Designing a minibinder for an Emcibacter DUF3168 protein

The binder covers a stretch of the target's β-strands and an adjoining loop, where exposed aromatic side chains lie among charged ones. The target is a DUF3168 domain-containing protein from Emcibacter, and the binder has 75 residues and three helices. All structures and changes in binding here are predicted, not measured.

Target: MTLTALNLLQASLHELLSGNVELAGRLSGIFDHVPEGMSLPYLAIGDMSVRDWSSKSFTGLEVLFDLHLWSGHRGNLEIRELADLVHGLLTPEVLQRDGLQVASLQFIFFETFFETDGRIRHGVMRYRARIIPGE

Starting binder: SEEAAADAELEARLEAYVKERVPELEAEAKKVGPFTEEDREQVREFLIKSVRSRWEKYKKRYGKYDPEEFFRILN

The two are predicted to dock like this:
């Protein structure tokens, strides 16, 4: 089912990112919903949008998701280093799990903006996953 | 009004920013995979929403209508 597949994908992302010692050691947390008052830097897994990616021989889903990085470092080095770490971890193979086949994972873009205080950087990494839900 | 004139200038600067930035992001994406017309539109919409949201917050935060200063902060 679509909801189950999205939940499994989100769980795989969270487990993968939280399980990397270097990345997890540099973040105050990795969140679905960021608690108020969290120390910088942190990562949030954004909402997922899904659409049909079926052919005549199988049922599949295409999922767009964003990973959000928030950094208080004065330069752009920290947010770029965090993005590099995240990107290096993301492959279809490491996201596989029972009930979820990840056929492909494609990086779309990374972009940053300062927030209006001129101090906090927000970085967004967008990916497209093509998945085949299990039974 | 002063705000309306600033909003119009912001939109002109935003259009110029998007016109330059979207092809840059597309070029980077194409190094690692396909980039469709739909992807281009979604990237464009993301950039526009991101800048507009921050422009509204800037106006509220500083009580100012200065698109040039705003874009300096954004970078």
């Amino acid at each position: 089912m679509t909801l189950t597949a999205l939940n499994l994908l989100q769980a795989s992302l969270h487990e993968l990112l939280s399980g990397n010692v270097e990345l997890a050691g540099r973040l105050s947390g990795i969140f679905d919903h960021v608690p108020e008052g969290m120390s910088l830097p942190y990562l949030a897994i954004g909402d997922m949008s899904v659409r049909d990616w079926s052919s005549k021989s199988f049922t599949g889903l295409e999922v767009l998701f964003d990973l959000h990085l928030w950094s208080g470092h004065r330069g752009n080095l920290e947010i770029r280093e965090l993005a590099d770490l995240v990107h290096g971890l993301l492959t279809p193979e490491v996201l596989q799990r029972d009930g979820l086949q990840v056929a492909s994972l494609q990086f779309i873009f990374f972009e940053t903006f300062f927030e209006t205080d001129g101090r906090i950087r927000h970085g967004v990494m967008r990916y497209r996953a093509r998945i085949i839900p299990g039974e | 009004s002063e705000e309306a004139a600033a909003d119009a200038e912001l939109e002109a600067r935003l259009e110029a920013y998007v016109k330059e930035r979207v092809p840059e992001l597309e070029a980077e994406a194409k190094k690692v995979g396909p980039f469709t017309e739909e992807d281009r539109e979604q990237v464009r919409e993301f950039l526009i929403k991101s800048v507009r949201s921050r422009w509204e917050k800037y106006k509220k935060r500083y009580g100012k209508y200065d698109p040039e200063e705003f874009f300096r902060i954004l970078n």

Each mutant is made from the best design so far, initially the starting binder, and compared with it.

Problem: Determine whether Q42Y+S50Q is predicted to retain, exceed or fall short of the starting binder's binding.

Solution: It roughly retains it, so the starting binder stays. In helix 2, Tyr42 only grazes the target's Arg126, much as glutamine did, and Gln50 takes over serine's place against the target's Phe113.

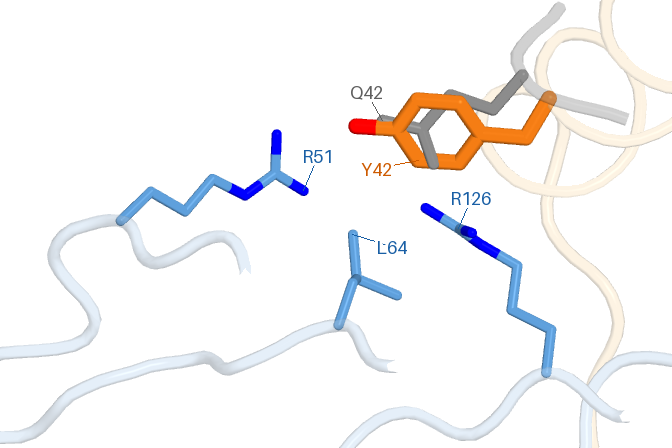
Q42Y near target Arg51, Leu64 and Arg126, with the old side chain gray, the new one orange and target residues blue. In every panel, a dashed line is a polar contact in that particular model; a bond that most other predictions lack is treated as absent in the text.

Problem: Does E38F+K57L give better predicted affinity than the best design so far?

Solution: No, poorer. Phe38 in helix 2 lies against the target's Arg51 and Leu64 but cannot replace glutamate's salt bridge to Arg51, a plausible cost. Leu57, like lysine, hardly reaches the target's Thr116.

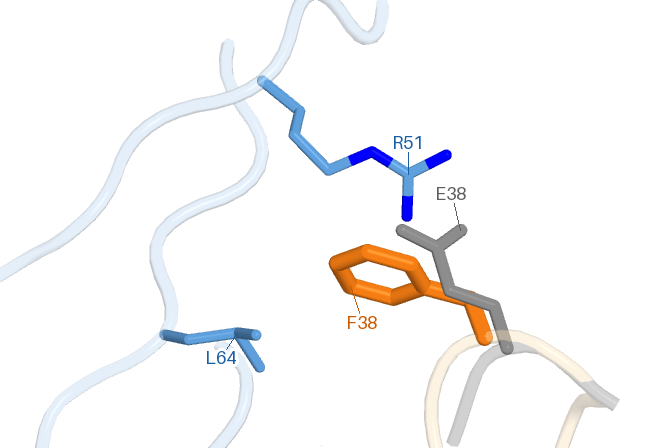
E38F with target Arg51 and Leu64.

Problem: Would you keep Q42Y+L74F or drop it?

Solution: Drop it; predicted binding suffers. Tyr42 now meets the target's Phe109 and hydrogen-bonds to its Arg126. In helix 3, however, Phe74 shifts onto target residues 114 to 116, giving up leucine's packing with Phe113 and backbone hydrogen bond with Phe114. Those losses may outweigh the gains.

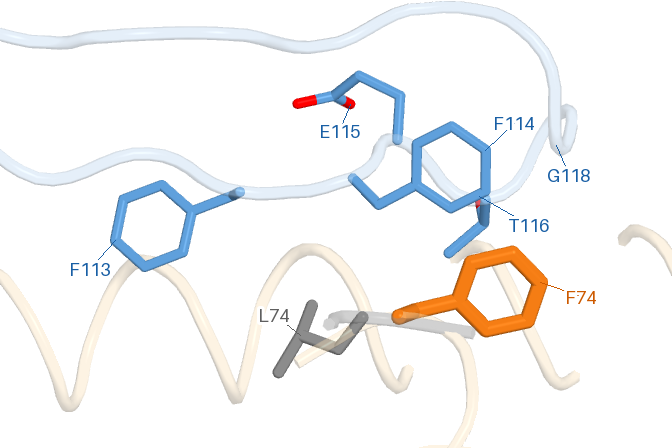
L74F with target Phe113, Phe114, Glu115 and Thr116.

Problem: Determine how Y17R+P34E compares in predicted binding with the best design so far.

Solution: It exceeds it, and both edits carry forward. Arg17 in helix 1 loses tyrosine's hydrogen bond to the target's Glu111 and only brushes its Phe113. In the loop, Glu34 keeps proline's backbone hydrogen bond to the target's Gln106. These contacts do not explain the gain.

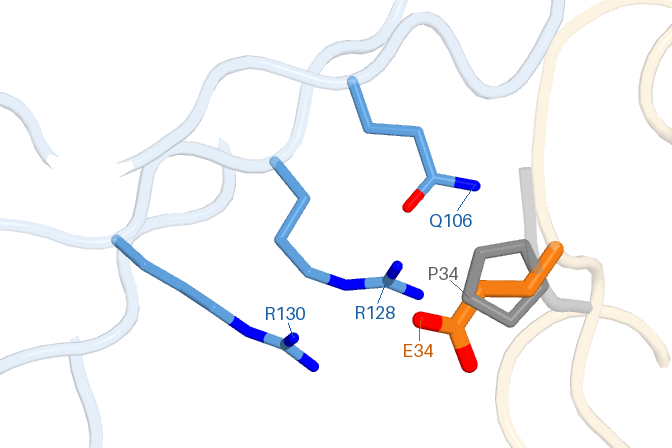
P34E with target Gln106, Arg128 and Arg130.

Problem: Does R17L+L74H improve predicted affinity?

Solution: No, it is much poorer. Leu17 makes no lasting target contact. His74 rests on the target's Phe114 and Thr116 but, like phenylalanine before it, loses the Phe113 packing and backbone hydrogen bond. Leucine's branched shape may seat this end of the binder better than a ring.

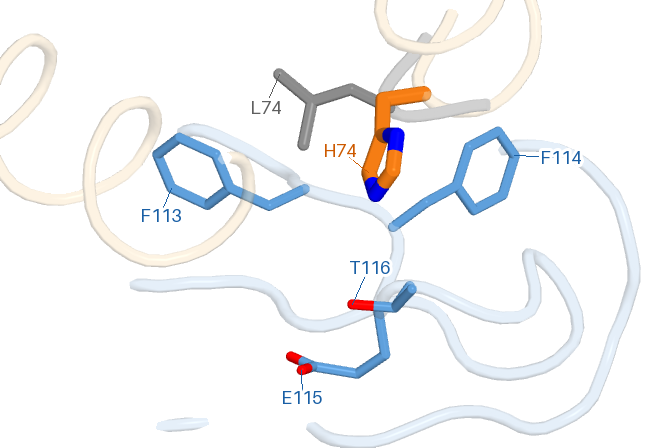
L74H with target Phe113, Phe114 and Thr116.

Problem: Would you keep R21N+E38Q+K57H?

Solution: Drop it; predicted binding suffers badly, and the model finds no reliable placement. Neutral side chains replace the binder's Arg21 and Glu38, which formed salt bridges with the target's Glu111 and Arg51. That seems a likelier cause than changing the peripheral Lys57.

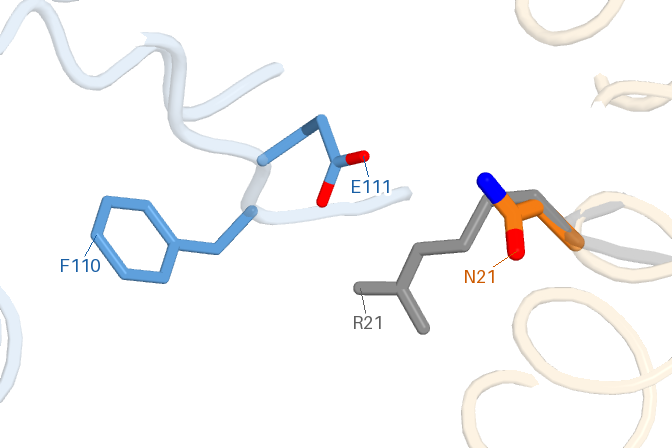
R21N, overlaid on the earlier pose, with target Phe110 and Glu111.

Problem: Determine whether E38D+R54K retains, exceeds or falls short of the current predicted binding.

Solution: It falls far short. Asp38 still pairs with the target's Arg51 but sits near its like-charged Glu62. In helix 2, Lys54 preserves arginine's contacts with the target's Phe113, Glu115 and His122, but loses the hydrogen bond to Phe114's backbone. Either edit could contribute.

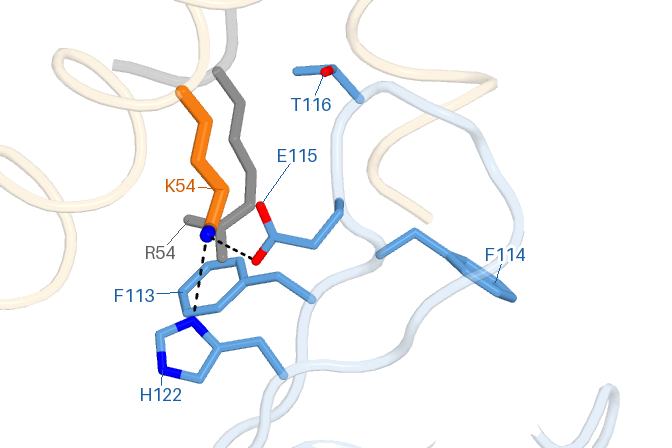
R54K with target Phe113, Phe114, Glu115 and His122.

Problem: Does V32D+R54K give better predicted affinity?

Solution: No, poorer. In helix 1, Val32 skimmed the target's Phe107, whereas Asp32 meets its Gln106. Lys54 now contacts the target's Thr112 and Phe114, abandoning Phe113, Glu115 and His122. Lysine's single amino group may hold that network less firmly than arginine's broad guanidinium.

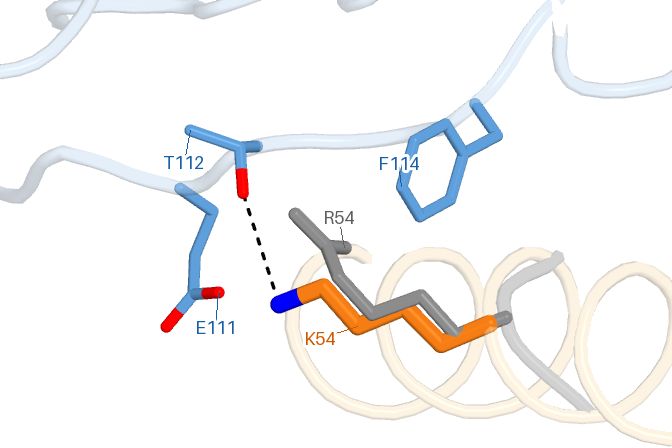
R54K, with the old binder overlaid on the new pose, beside target Glu111, Thr112 and Phe114.

Problem: Would you keep or drop R21H+F46W+S50F?

Solution: Drop it; predicted binding is far weaker, with no trustworthy pose. The binder's Phe46, in helix 2, fitted against the target's Phe109, Glu111, Phe113 and Val124. Larger rings at 46 and 50 may crowd this patch, while His21 probably forfeits the Glu111 salt bridge.

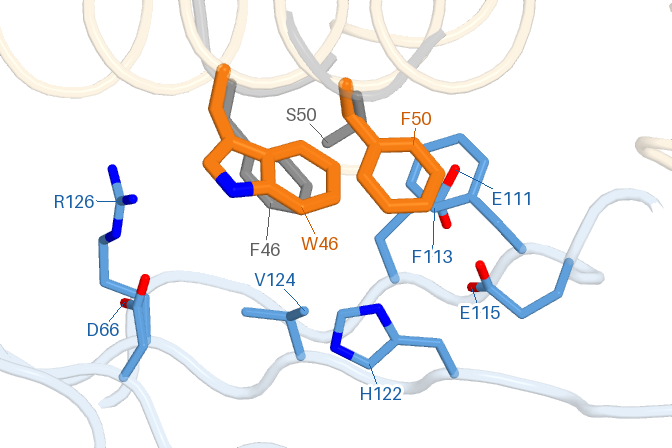
F46W+S50F, overlaid on the earlier pose, with target Glu111, Phe113, Val124 and Arg126.

Problem: Determine how R54L+L74W fares in predicted binding.

Solution: It falls short. Leu54 touches the target's Phe113 and Glu115 but cannot make arginine's salt bridge or hydrogen bonds. Trp74 retains the target's Phe113 but loses the backbone bond to its Phe114. The binder's Lys57 picks up Glu115, apparently without making up the difference.

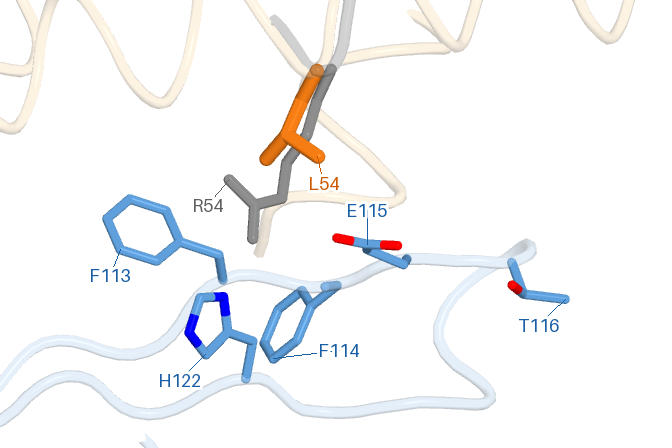
R54L with target Phe113, Glu115 and His122.

Problem: Does R17N+R21E raise predicted affinity?

Solution: No, it is far poorer, and the binder's position is uncertain. Helix 1 loses both arginines, and Glu21 puts an acid where arginine paired with the target's Glu111. Repulsion is a reasonable inference, although Asn17 may also matter.

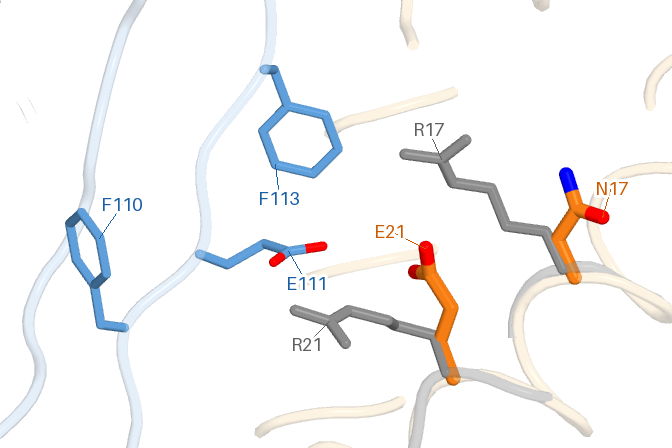
R17N+R21E, overlaid on the earlier pose, with target Phe110, Glu111 and Phe113.

Problem: Would you keep V51F+N75K?

Solution: Drop it; predicted binding suffers greatly. Phe51 in helix 2 engages the target's Phe113 more than valine did, and the terminal Lys75 grazes its Arg121 instead of Phe114. The binder's Phe46 loses target Glu111, and its Arg54 loses the Phe114 backbone bond, so the added bulk may disturb neighbouring contacts.

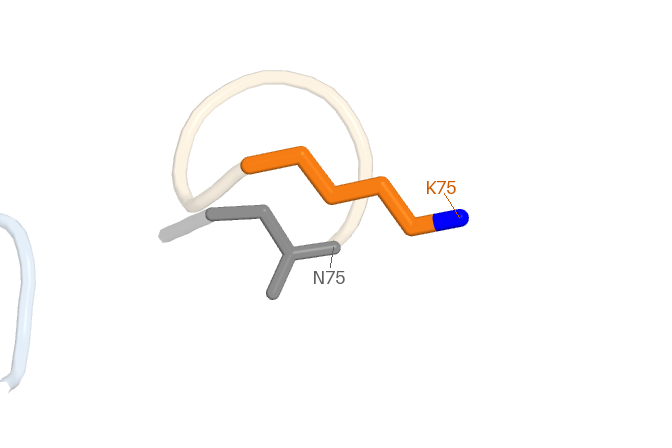
N75K, with no target residue close enough to draw.

Problem: Determine whether V32Y+V43A retains, exceeds or falls short of the current predicted binding.

Solution: It exceeds it, and both edits carry forward. Tyr32 lies against the target's His87 and Phe107, aromatic partners largely beyond valine's reach. Ala43 still touches the target's Phe109, and its smaller size may let helix 2 settle closer. Neither edit is tested alone, and the gain comes despite the binder's Arg54 losing its Phe114 backbone bond.

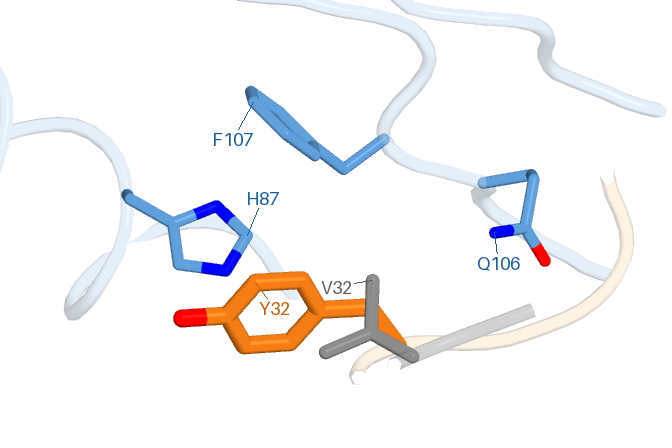
V32Y with target His87, Gln106 and Phe107.

Problem: Does A29M+F46E+L74E give better predicted affinity?

Solution: No, much poorer, and no dependable pose emerges. Acids replace Phe46 and Leu74, which both rested on the target's Phe113, and burying charge there is probably costly. Met29 also adds bulk where alanine in helix 1 met the target's Ile108.

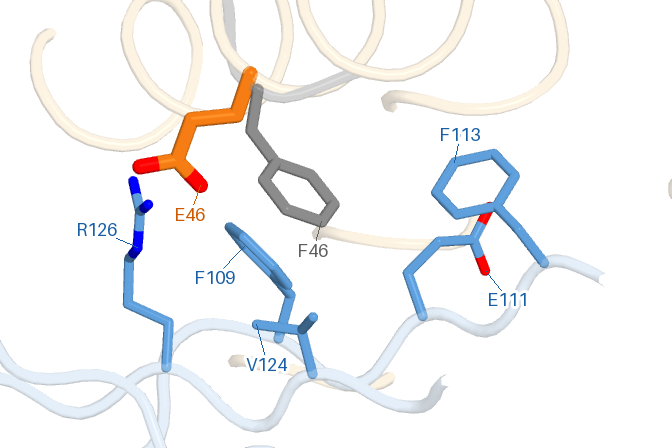
F46E, overlaid on the earlier pose, with target Phe109, Glu111, Phe113 and Val124.

Problem: Would you keep D7E+L10F+E38D?

Solution: Keep it; predicted binding improves, making this the best design so far. Positions 7 and 10 in helix 1 have no steady target contact before or after. Asp38 keeps the salt bridge to the target's Arg51 despite nearby Glu62, and the binder's Tyr62 and Phe70 gain packing on target Thr116. The cause is unclear, but aspartate is tolerated here, which casts suspicion on R54K in the earlier E38D+R54K mutant.

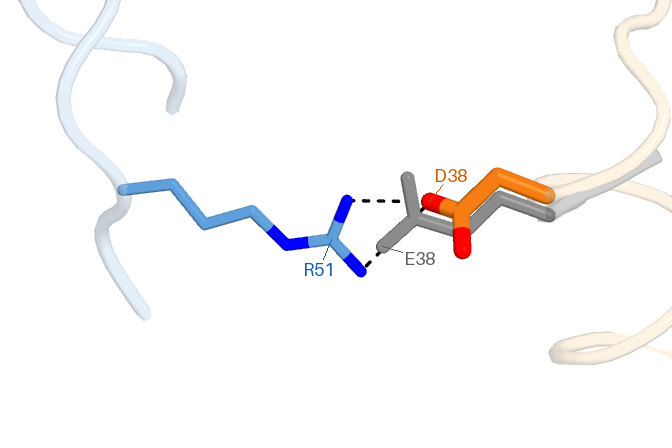
E38D with target Arg51.

Problem: Determine how A29Q+D39L+F46V compares in predicted binding.

Solution: It falls far short. Gln29 adds a hydrogen bond to the backbone of the target's Phe107, but Leu39 in helix 2 loses aspartate's salt bridge to its Arg128, which the binder's Asp38 takes up. Val46 reaches the target's Phe109 and Arg126, leaving Glu111, Phe113 and Val124, and is probably too small.

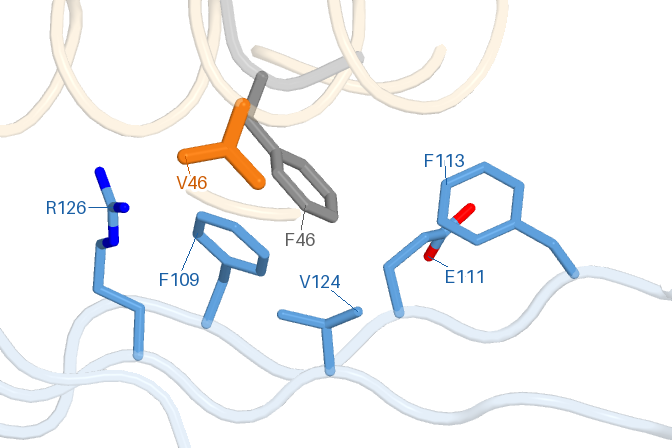
F46V with target Phe109, Phe113, Val124 and Arg126.

Problem: Does A43P+F46M+Y62M improve predicted affinity?

Solution: No, it is much poorer. Met46 gives up the same target contacts as valine did. Met62 loses tyrosine's packing and hydrogen bond to the backbone of the target's Thr116. Pro43 touches the target's Ile108 and Phe109 but may distort helix 2.

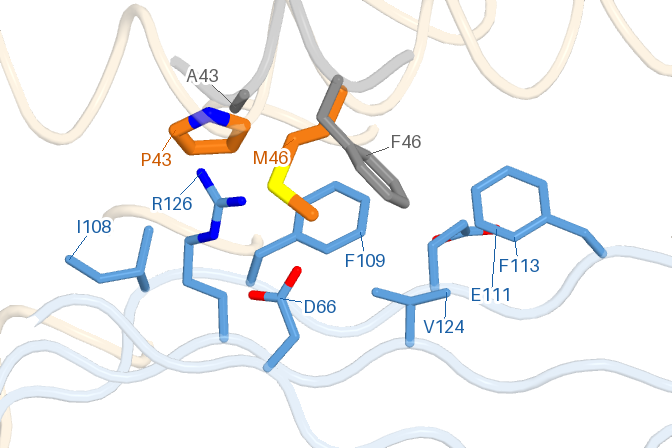
A43P+F46M with target Ile108, Phe109, Phe113 and Arg126.

The best design overall carries D7E+L10F+Y17R+V32Y+P34E+E38D+V43A. It is predicted to bind far better than the starting binder, with a confidently modelled interface.

Final binder: SEEAAAEAEFEARLEARVKERVPELEAEAKKYGEFTEDDREQAREFLIKSVRSRWEKYKKRYGKYDPEEFFRILN

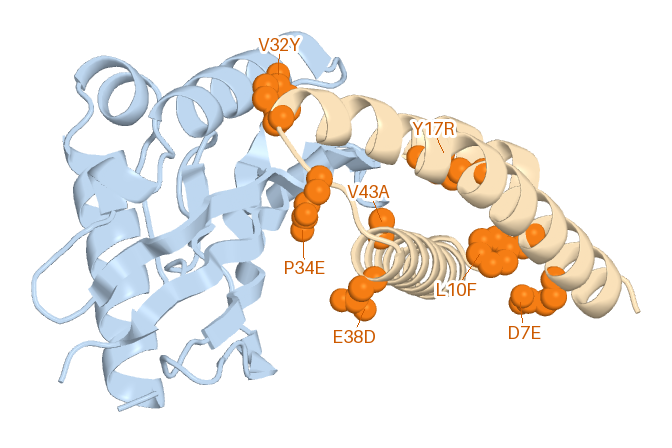
The final complex, with the target pale blue, the binder pale orange and the changed side chains as orange spheres.

The predictions favor a binder that covers the target's Phe109, Phe113 and Val124 with phenylalanine at 46, and places leucine at 74 against Phe113, with a backbone bond to Phe114. Around that core they favor complementary charges: binder Arg21 for target Glu111, Arg54 for Glu115 and His122, an acid at 38 for Arg51, and Asp39 and Glu34 for Arg128. At the edges, binder Tyr32 suits the target's His87 and Phe107, Tyr62 suits its Thr116, and alanine suffices at 43.

The predictions disfavor replacing the binder's Arg21, Phe46 or Arg54, removing the charge at 38, and putting a ring or an acid at 74. Since every mutant combines edits, these preferences for individual positions remain inferences.